The binder covered a mixed surface on its target, a peptidase S24/S26A/S26B/S26C domain-containing protein from Bacteroidales. The site took in a strand near the N-terminus, a second stretch of strand farther along the chain, and the helices and loops between them.

Target sequence: MESMFVFRQYMTDQPNLELKITLPNESMLSEVTSLLQTGHRVKLRARGNSMLPFITGDRDSIILQKKKTVHRGDIVLARIPERGYILHRIIAIRDNEMTLMGDGNLQATELCNRDQICGTVIEIIRNGRYIRCTSVTEQCKAWLWMWLRPLRRYLLAICRIERRLHV

Starting design, a 69-residue minibinder: MDPDEFELVDDDGNEYDAIKVLVEPDEEGKPPYYVFFVFRLDNPEKIYRIIKAPVDPNAWEEMAEKLKQ

In silico complex, binder last:
Amino acid sequence: MESMFVFRQYMTDQPNLELKITLPNESMLSEVTSLLQTGHRVKLRARGNSMLPFITGDRDSIILQKKKTVHRGDIVLARIPERGYILHRIIAIRDNEMTLMGDGNLQATELCNRDQICGTVIEIIRNGRYIRCTSVTEQCKAWLWMWLRPLRRYLLAICRIERRLHV
Amino acid sequence: MDPDEFELVDDDGNEYDAIKVLVEPDEEGKPPYYVFFVFRLDNPEKIYRIIKAPVDPNAWEEMAEKLKQ
Repeated sequence: MESMFVFRQYMTDQPNLELKITLPNESMLSEVTSLLQTGHRVKLRARGNSMLPFITGDRDSIILQKKKTVHRGDIVLARIPERGYILHRIIAIRDNEMTLMGDGNLQATELCNRDQICGTVIEIIRNGRYIRCTSVTEQCKAWLWMWLRPLRRYLLAICRIERRLHV
Repeated sequence: MDPDEFELVDDDGNEYDAIKVLVEPDEEGKPPYYVFFVFRLDNPEKIYRIIKAPVDPNAWEEMAEKLKQ
């Protein structure tokens, strides 16, 4: 599953051309990373489903900001050598090394250092509603999701059925 | 059909598309602004130009005018 980000529709109130071109993820995310390093918040449309059920690709947008510290349970944008940019949750921190895992992944994890973290998701925008990732409710959901990792196969199957009914 | 289709075409006939990203300077008290990532339709893997514009209803037109320069 790709952790690519393609930002569309939010960038204009008017429809795009009928024939759409897949965006240059690497180049755009490199420039987004530069904006984040200056302390700016950047809003992007999510793409891909590696963060289900917390972020639905092509429906949700995210707000990124680079923070001085990161914690277990944060969703981060990271640039990993040989892999490129990924957007995954920190599930473990050991010294300056973090283990990342997509919420929709059953087993795959990644390792990164703090200097490879480009920004942290602070809000998720779904259907015009802002979901604050720092709220107690969202932190509890993140902890529960990480705790329920052994059951994730079944929980994600339920989520996929619900998505099909809404698609 | 979409009634509000746009074409970004220069005087040489090259076609472009753009992605608008909202940037919010959080700590500086500065207003938000758009950053447009412009790419050519014949080479969409590479950013052609990056254009900043203020947040207003005319931001797309301002981007398009700057692109022609």

Every structure here, and every gain, loss or tie, was a computational estimate and not a measurement. Each candidate was built on the best design so far and compared with it. Target residues are marked as such, and all others belong to the binder.

The first candidate carried the loop replacement D26I. The starting design had no reliable binding pose, so D26 could not be assigned any contacts. With D26I installed, the design was predicted to prove a far superior binder. I26 made a backbone hydrogen bond with target G39 and rested against target G39, H40, R41 and Q65. A hydrophobic side chain probably covered the nonpolar parts of these residues without the cost of stripping water from a carboxylate. D26I was carried forward.

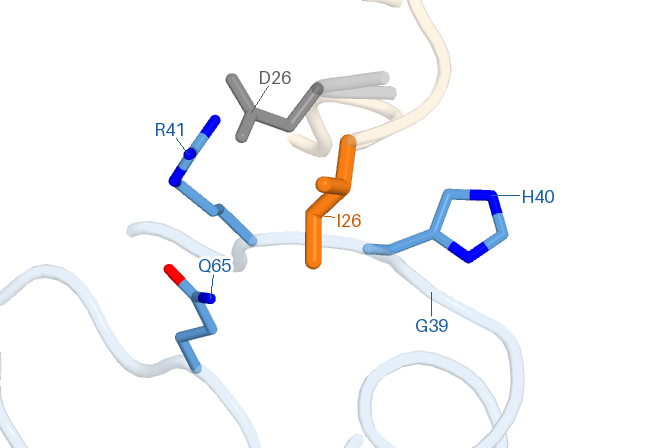
D26I beside target G39, H40, R41 and Q65, with the old side chain gray, the new one orange and target residues blue. The close-ups each come from a single predicted structure, whose polar contacts are dashed; the description keeps to bonds found in a majority of the models.

Next came D17V, Y33M and I50H, on strands 2, 3 and 4. D17 had no stable partner, Y33 packed against and hydrogen-bonded to target H40, and I50 touched target E31. Modeling suggested that, upon these replacements, the binder gained a great deal of affinity. V17 grazed target I21 and L23, M33 let go of target H40, and H50 stayed on target E31. The pose shifted, giving D4 and E5 salt bridges to target R45 and R47, respectively. Removing a charge beside a hydrophobic patch may have helped, though no replacement was isolated. All three were kept.

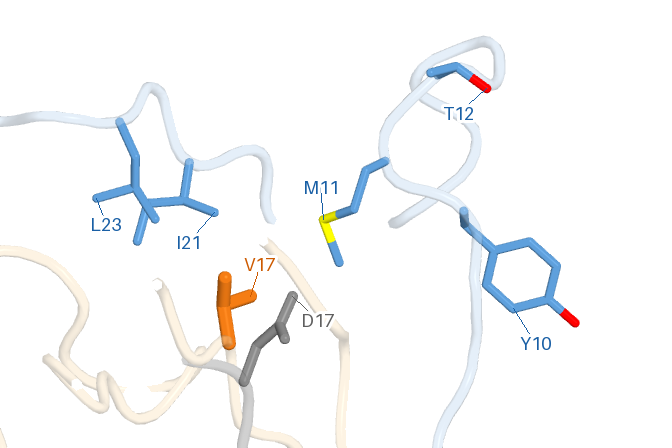
D17V with target Y10, M11, T12, I21 and L23.

A64Y replaced a helix alanine that only brushed target F5. If tested, this candidate was expected to come out level with the best design so far. Y64 lay against target M4, F5 and F7 and hydrogen-bonded to the backbone of target F5. The added contacts did not explain the tie, and alanine stayed.

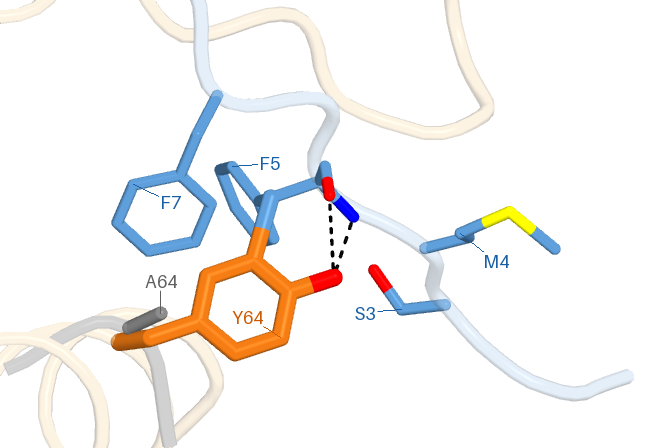
A64Y with target S3, M4, F5 and F7.

P3I, I26R and L67I were combined. P3, in a loop, had skimmed target Q9, I26 had occupied the site around target G39, and L67 in the helix had leaned on target F5. With these installed, the design was predicted to be a far inferior binder. I3 and I67 made no lasting contact. R26 hydrogen-bonded through its backbone to target H40 but packed only against target G39. Lost nonpolar contact at 26 or 67 was a plausible cause, and the candidate was dropped.

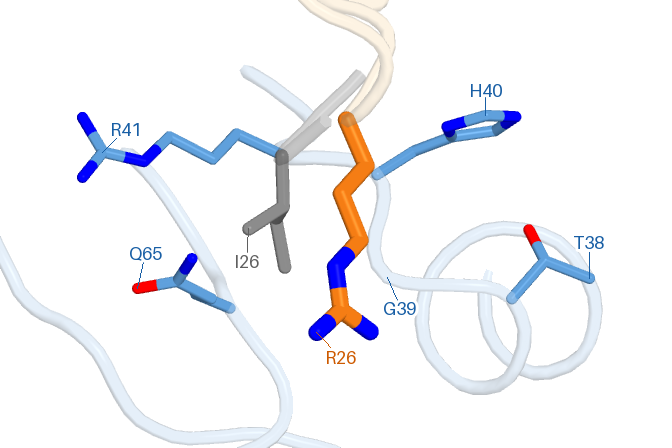
I26R with target T38, G39, H40, R41 and Q65.

Another candidate carried V21I, E24Y and L67Y. On strand 2, V21 had touched target L44 and E24 had paired with the backbone of target R41, while L67 had met target F5. Modeling suggested that the binder lost much of its affinity upon these changes. In a shifted pose, I21 made only glancing contacts, Y24 kept the backbone pairing, and Y67 left target F5. The larger side chains may not have fitted the earlier arrangement. None was kept.

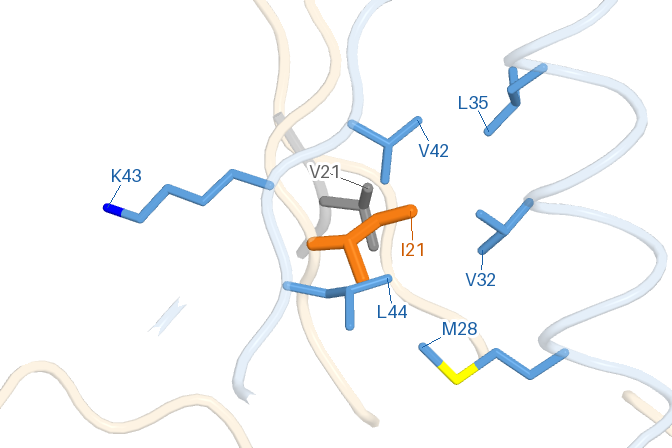
V21I with target M28, V32, L35, V42, K43 and L44.

I26M, L41V and K68M changed residues that had touched the site around target G39, target I21 and target F5, respectively. In a test, this candidate would be expected to finish even with the best design so far. M26 reproduced the isoleucine's contacts, V41 in its loop moved to target K20, and M68 in the helix remained on target F5. Methionine seemed an adequate hydrophobic substitute at 26, but the set was not adopted.

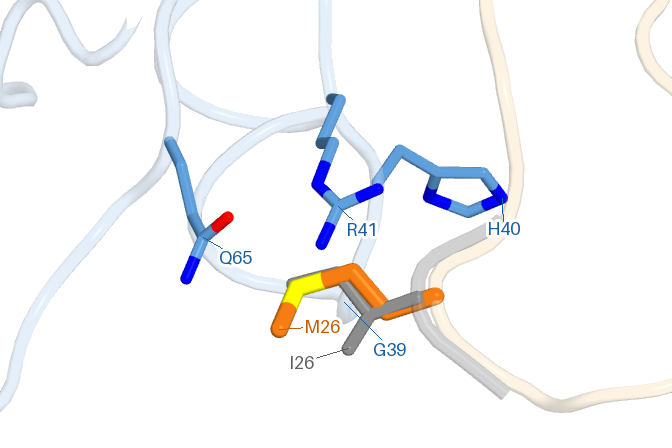
I26M with target G39, H40, R41 and Q65.

E5R, F39H and L67Y followed. E5 on strand 1 had touched target M11 and formed a salt bridge with target R47. F39 on strand 3 had covered target I21, L23 and N25, and L67 had met target F5. With all three in place, the design was predicted to prove a much poorer binder. The pose moved, R5 only grazed target L19, and H39 and Y67 had no stable partners. Charge reversal near a target arginine and the loss of hydrophobic contacts could each have contributed. The candidate was set aside.

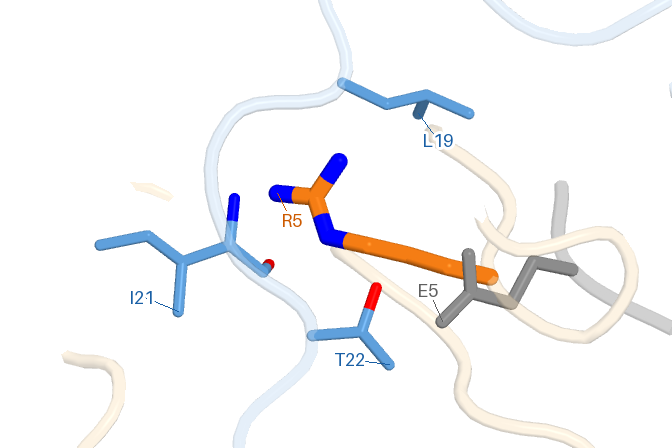
E5R with target L19, I21 and T22, the old binder laid onto the new pose.

I47H altered a loop residue that had rested on S27 and E31 of a target helix. Modeling suggested that, upon I47H, the binder lost affinity. H47 made no lasting contact, and F39 and P44 slid from target I21 toward target P24. The more polar ring apparently could not replace isoleucine against the helix, so I47 stayed.

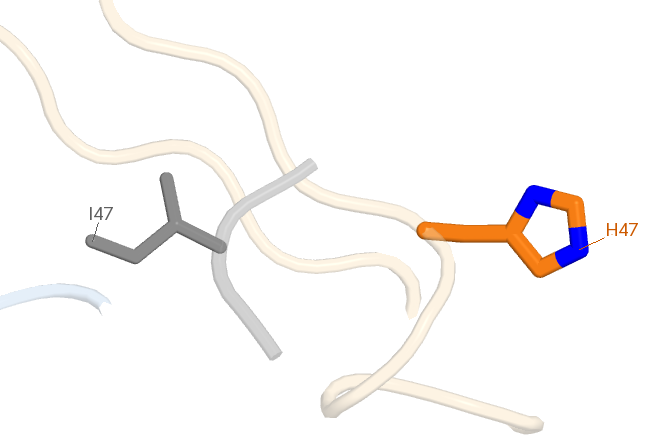
I47H, the old binder laid onto the new pose, with no target residue near enough to be drawn.

The next candidate combined E15I, L22Y and I26D. On strand 2, E15 had no steady partner and L22 had paired with the backbone of target K43, while I26 had filled its site by target G39. If tested, it was expected to fall far behind the best design so far. I15 remained out of contact and Y22 kept the pairing, but D26 lost the backbone hydrogen bond and touched only target G39. Since D26I alone had brought a large predicted gain, its reversal was the likeliest cause. Nothing was carried forward.

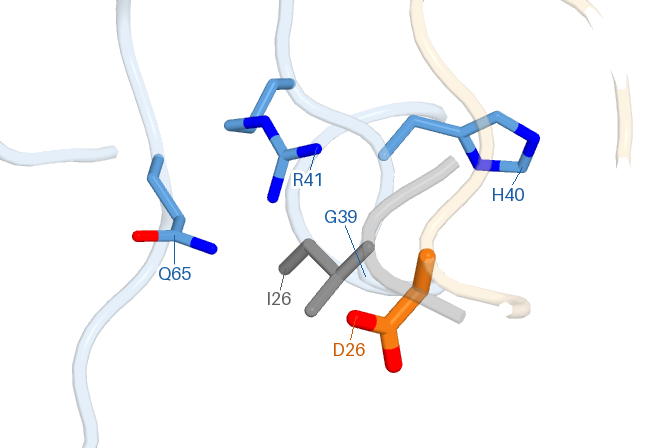
I26D with target G39, H40, R41 and Q65.

I19V, V21P and K68I came together. I19 on strand 2 had lain against target L23 and M28, V21 against target L44, and K68 against target F5. With these installed, the design was predicted to be an inferior binder. V19 and I68 kept their partners, whereas P21 exchanged target L44 for target M28. Proline lacks a backbone NH and suits strands poorly, so it may have distorted strand 2. The set was dropped.

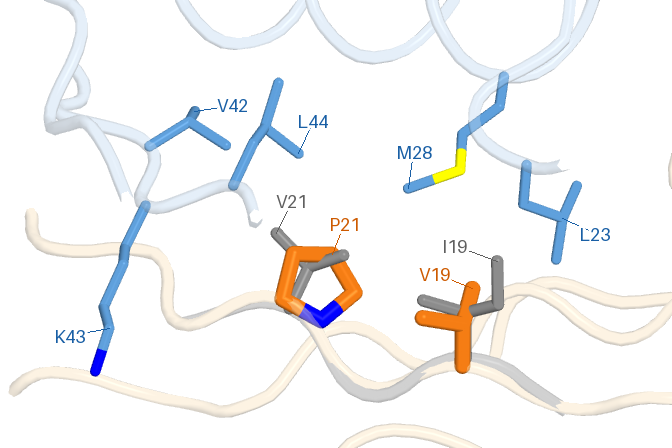
V21P and I19V with target L23, M28, V42, K43 and L44.

E24D shortened a residue that had packed against target R41 and paired with its backbone. Modeling suggested that the binder retained its affinity. D24 kept both interactions and added a salt bridge to the same arginine. The backbone pairing probably mattered more than the length of the acid, and E24 stayed.

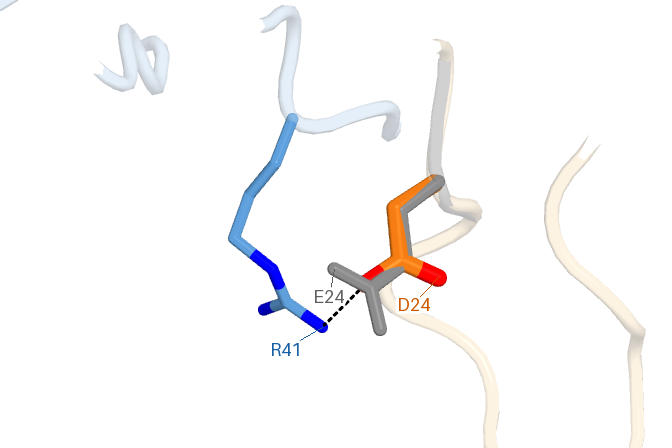
E24D with target R41.

K68I was then tried alone, where lysine had touched target F5. If tested, it was expected to tie with the best design so far. I68 also touched target F5, suggesting that either isoleucine or the aliphatic stem of lysine could serve. This pointed to I19V or V21P as the source of the earlier predicted loss. K68 was retained.

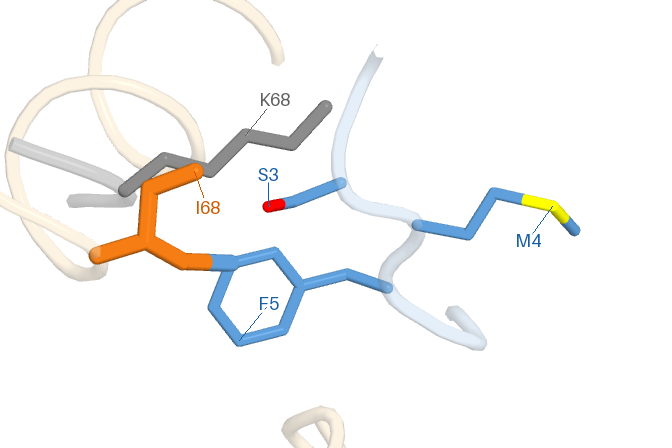
K68I with target S3, M4 and F5.

V23I, I26S and L41F followed. V23 on strand 2 had contacted target L35 and H40, I26 the site around target G39, and L41 target I21. With these in place, the design was predicted to prove a poorer binder. I23 added target V42 and F41 stayed on target I21, but S26 reached only target G39 and lost the backbone hydrogen bond. Serine was probably too small and polar, although its effect was not isolated. None was kept.

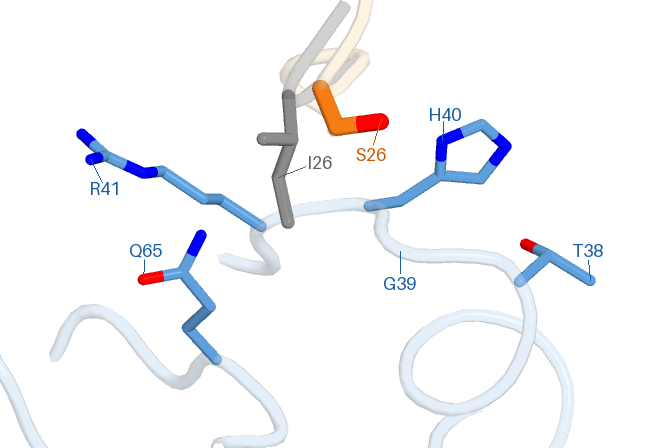
I26S with target T38, G39, H40, R41 and Q65.

F6R was combined with M33Y and H50I, which restored two starting residues. F6 on strand 1 had touched target F7 and Q9, M33 had no stable partner, and H50 had touched target E31. Modeling suggested that, upon these replacements, the binder gained affinity. R6 stayed against target F7, Y33 regained its packing and hydrogen bond with target H40, and I50 sat on target E31. D2 took over from D4 in the salt bridge to target R45. The recovered tyrosine contact was a plausible but unseparated contributor. All three were carried forward.

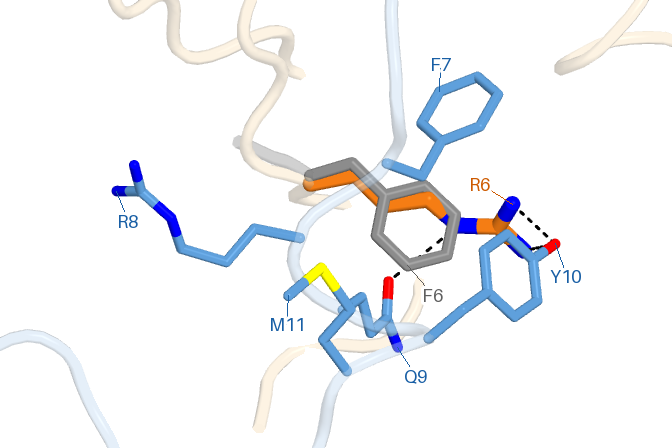
F6R with target F7, R8, Q9, Y10 and M11.

F37L changed a strand 3 residue that had spanned target M28 and E31. If tested, it was expected to come out behind the best design so far. L37 reached only target M28, while V21 lost target L44 and F39 lost target I21 and N25. The broad ring probably both covered the target helix and supported nearby packing. F37 stayed.

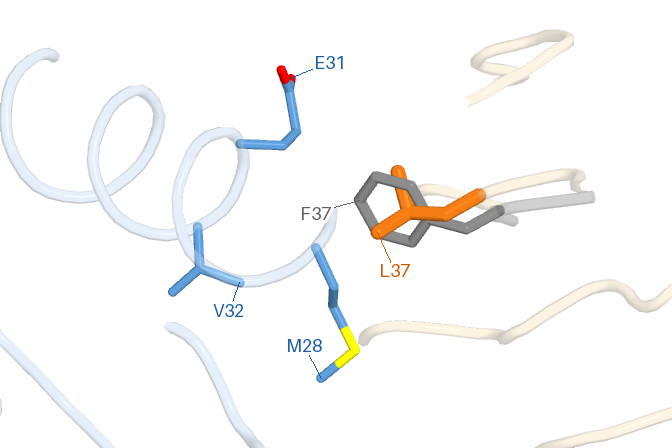
F37L with target M28, E31 and V32.

Another candidate carried E7Q, E24P and L67F. E7 on strand 1 and E24 had made backbone pairings and salt bridges with target R8 and R41, respectively, and L67 had rested on target F5. With these installed, the design was predicted to be a far inferior binder. The pose shifted, Q7 merely brushed target S3, P24 touched target R41 and V42 without pairing, and F67 lost contact. Proline's missing NH, the removed charges and the lost packing were all possible causes. The candidate was rejected.

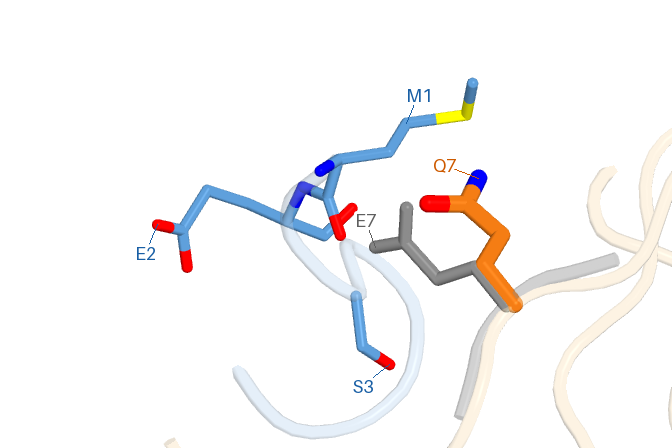
E7Q with target M1, E2 and S3, the old binder laid onto the new pose.

The best design overall was the one produced by F6R, M33Y and H50I, and it differed from the start by F6R, D17V and D26I. It was predicted to bind far better than the start, with a confidently modeled interface.

Final sequence: MDPDERELVDDDGNEYVAIKVLVEPIEEGKPPYYVFFVFRLDNPEKIYRIIKAPVDPNAWEEMAEKLKQ

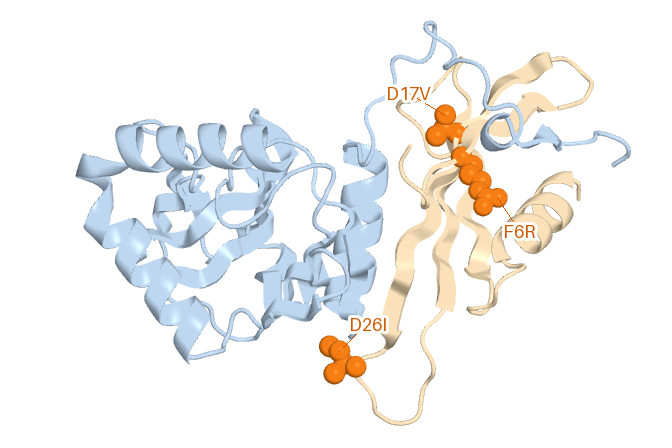
The whole final complex, with the target pale blue, the binder pale orange and the side chains that differ from the start as orange spheres.

The predictions favored a binder that paired its backbone with both target strands, through E7 and V9 to target R8 and V6, and through L22 and E24 to target K43 and R41. The clearest side-chain preference was for a hydrophobic residue at 26, isoleucine or methionine, beside target G39 to R41. Single replacements also favored phenylalanine at 37 and isoleucine at 47 against the target helix bearing S27, M28 and E31. With less certainty, since the evidence came from combined replacements, the predictions favored valine at 17 and 21, F39 on target I21 and L23, Y33 on target H40, L67 on target F5, and acids at 5, 7 and 24 facing target arginines.

They disfavored charged or small polar residues at 26, histidine at 47 and leucine at 37. Prolines in strand 2, arginine at 5, histidine at 39 and replacements of L67 appeared only in candidates predicted to bind more weakly, though never alone. Extra bulk at 64, a shorter acid at 24 and a hydrophobic residue at 68 brought no predicted benefit.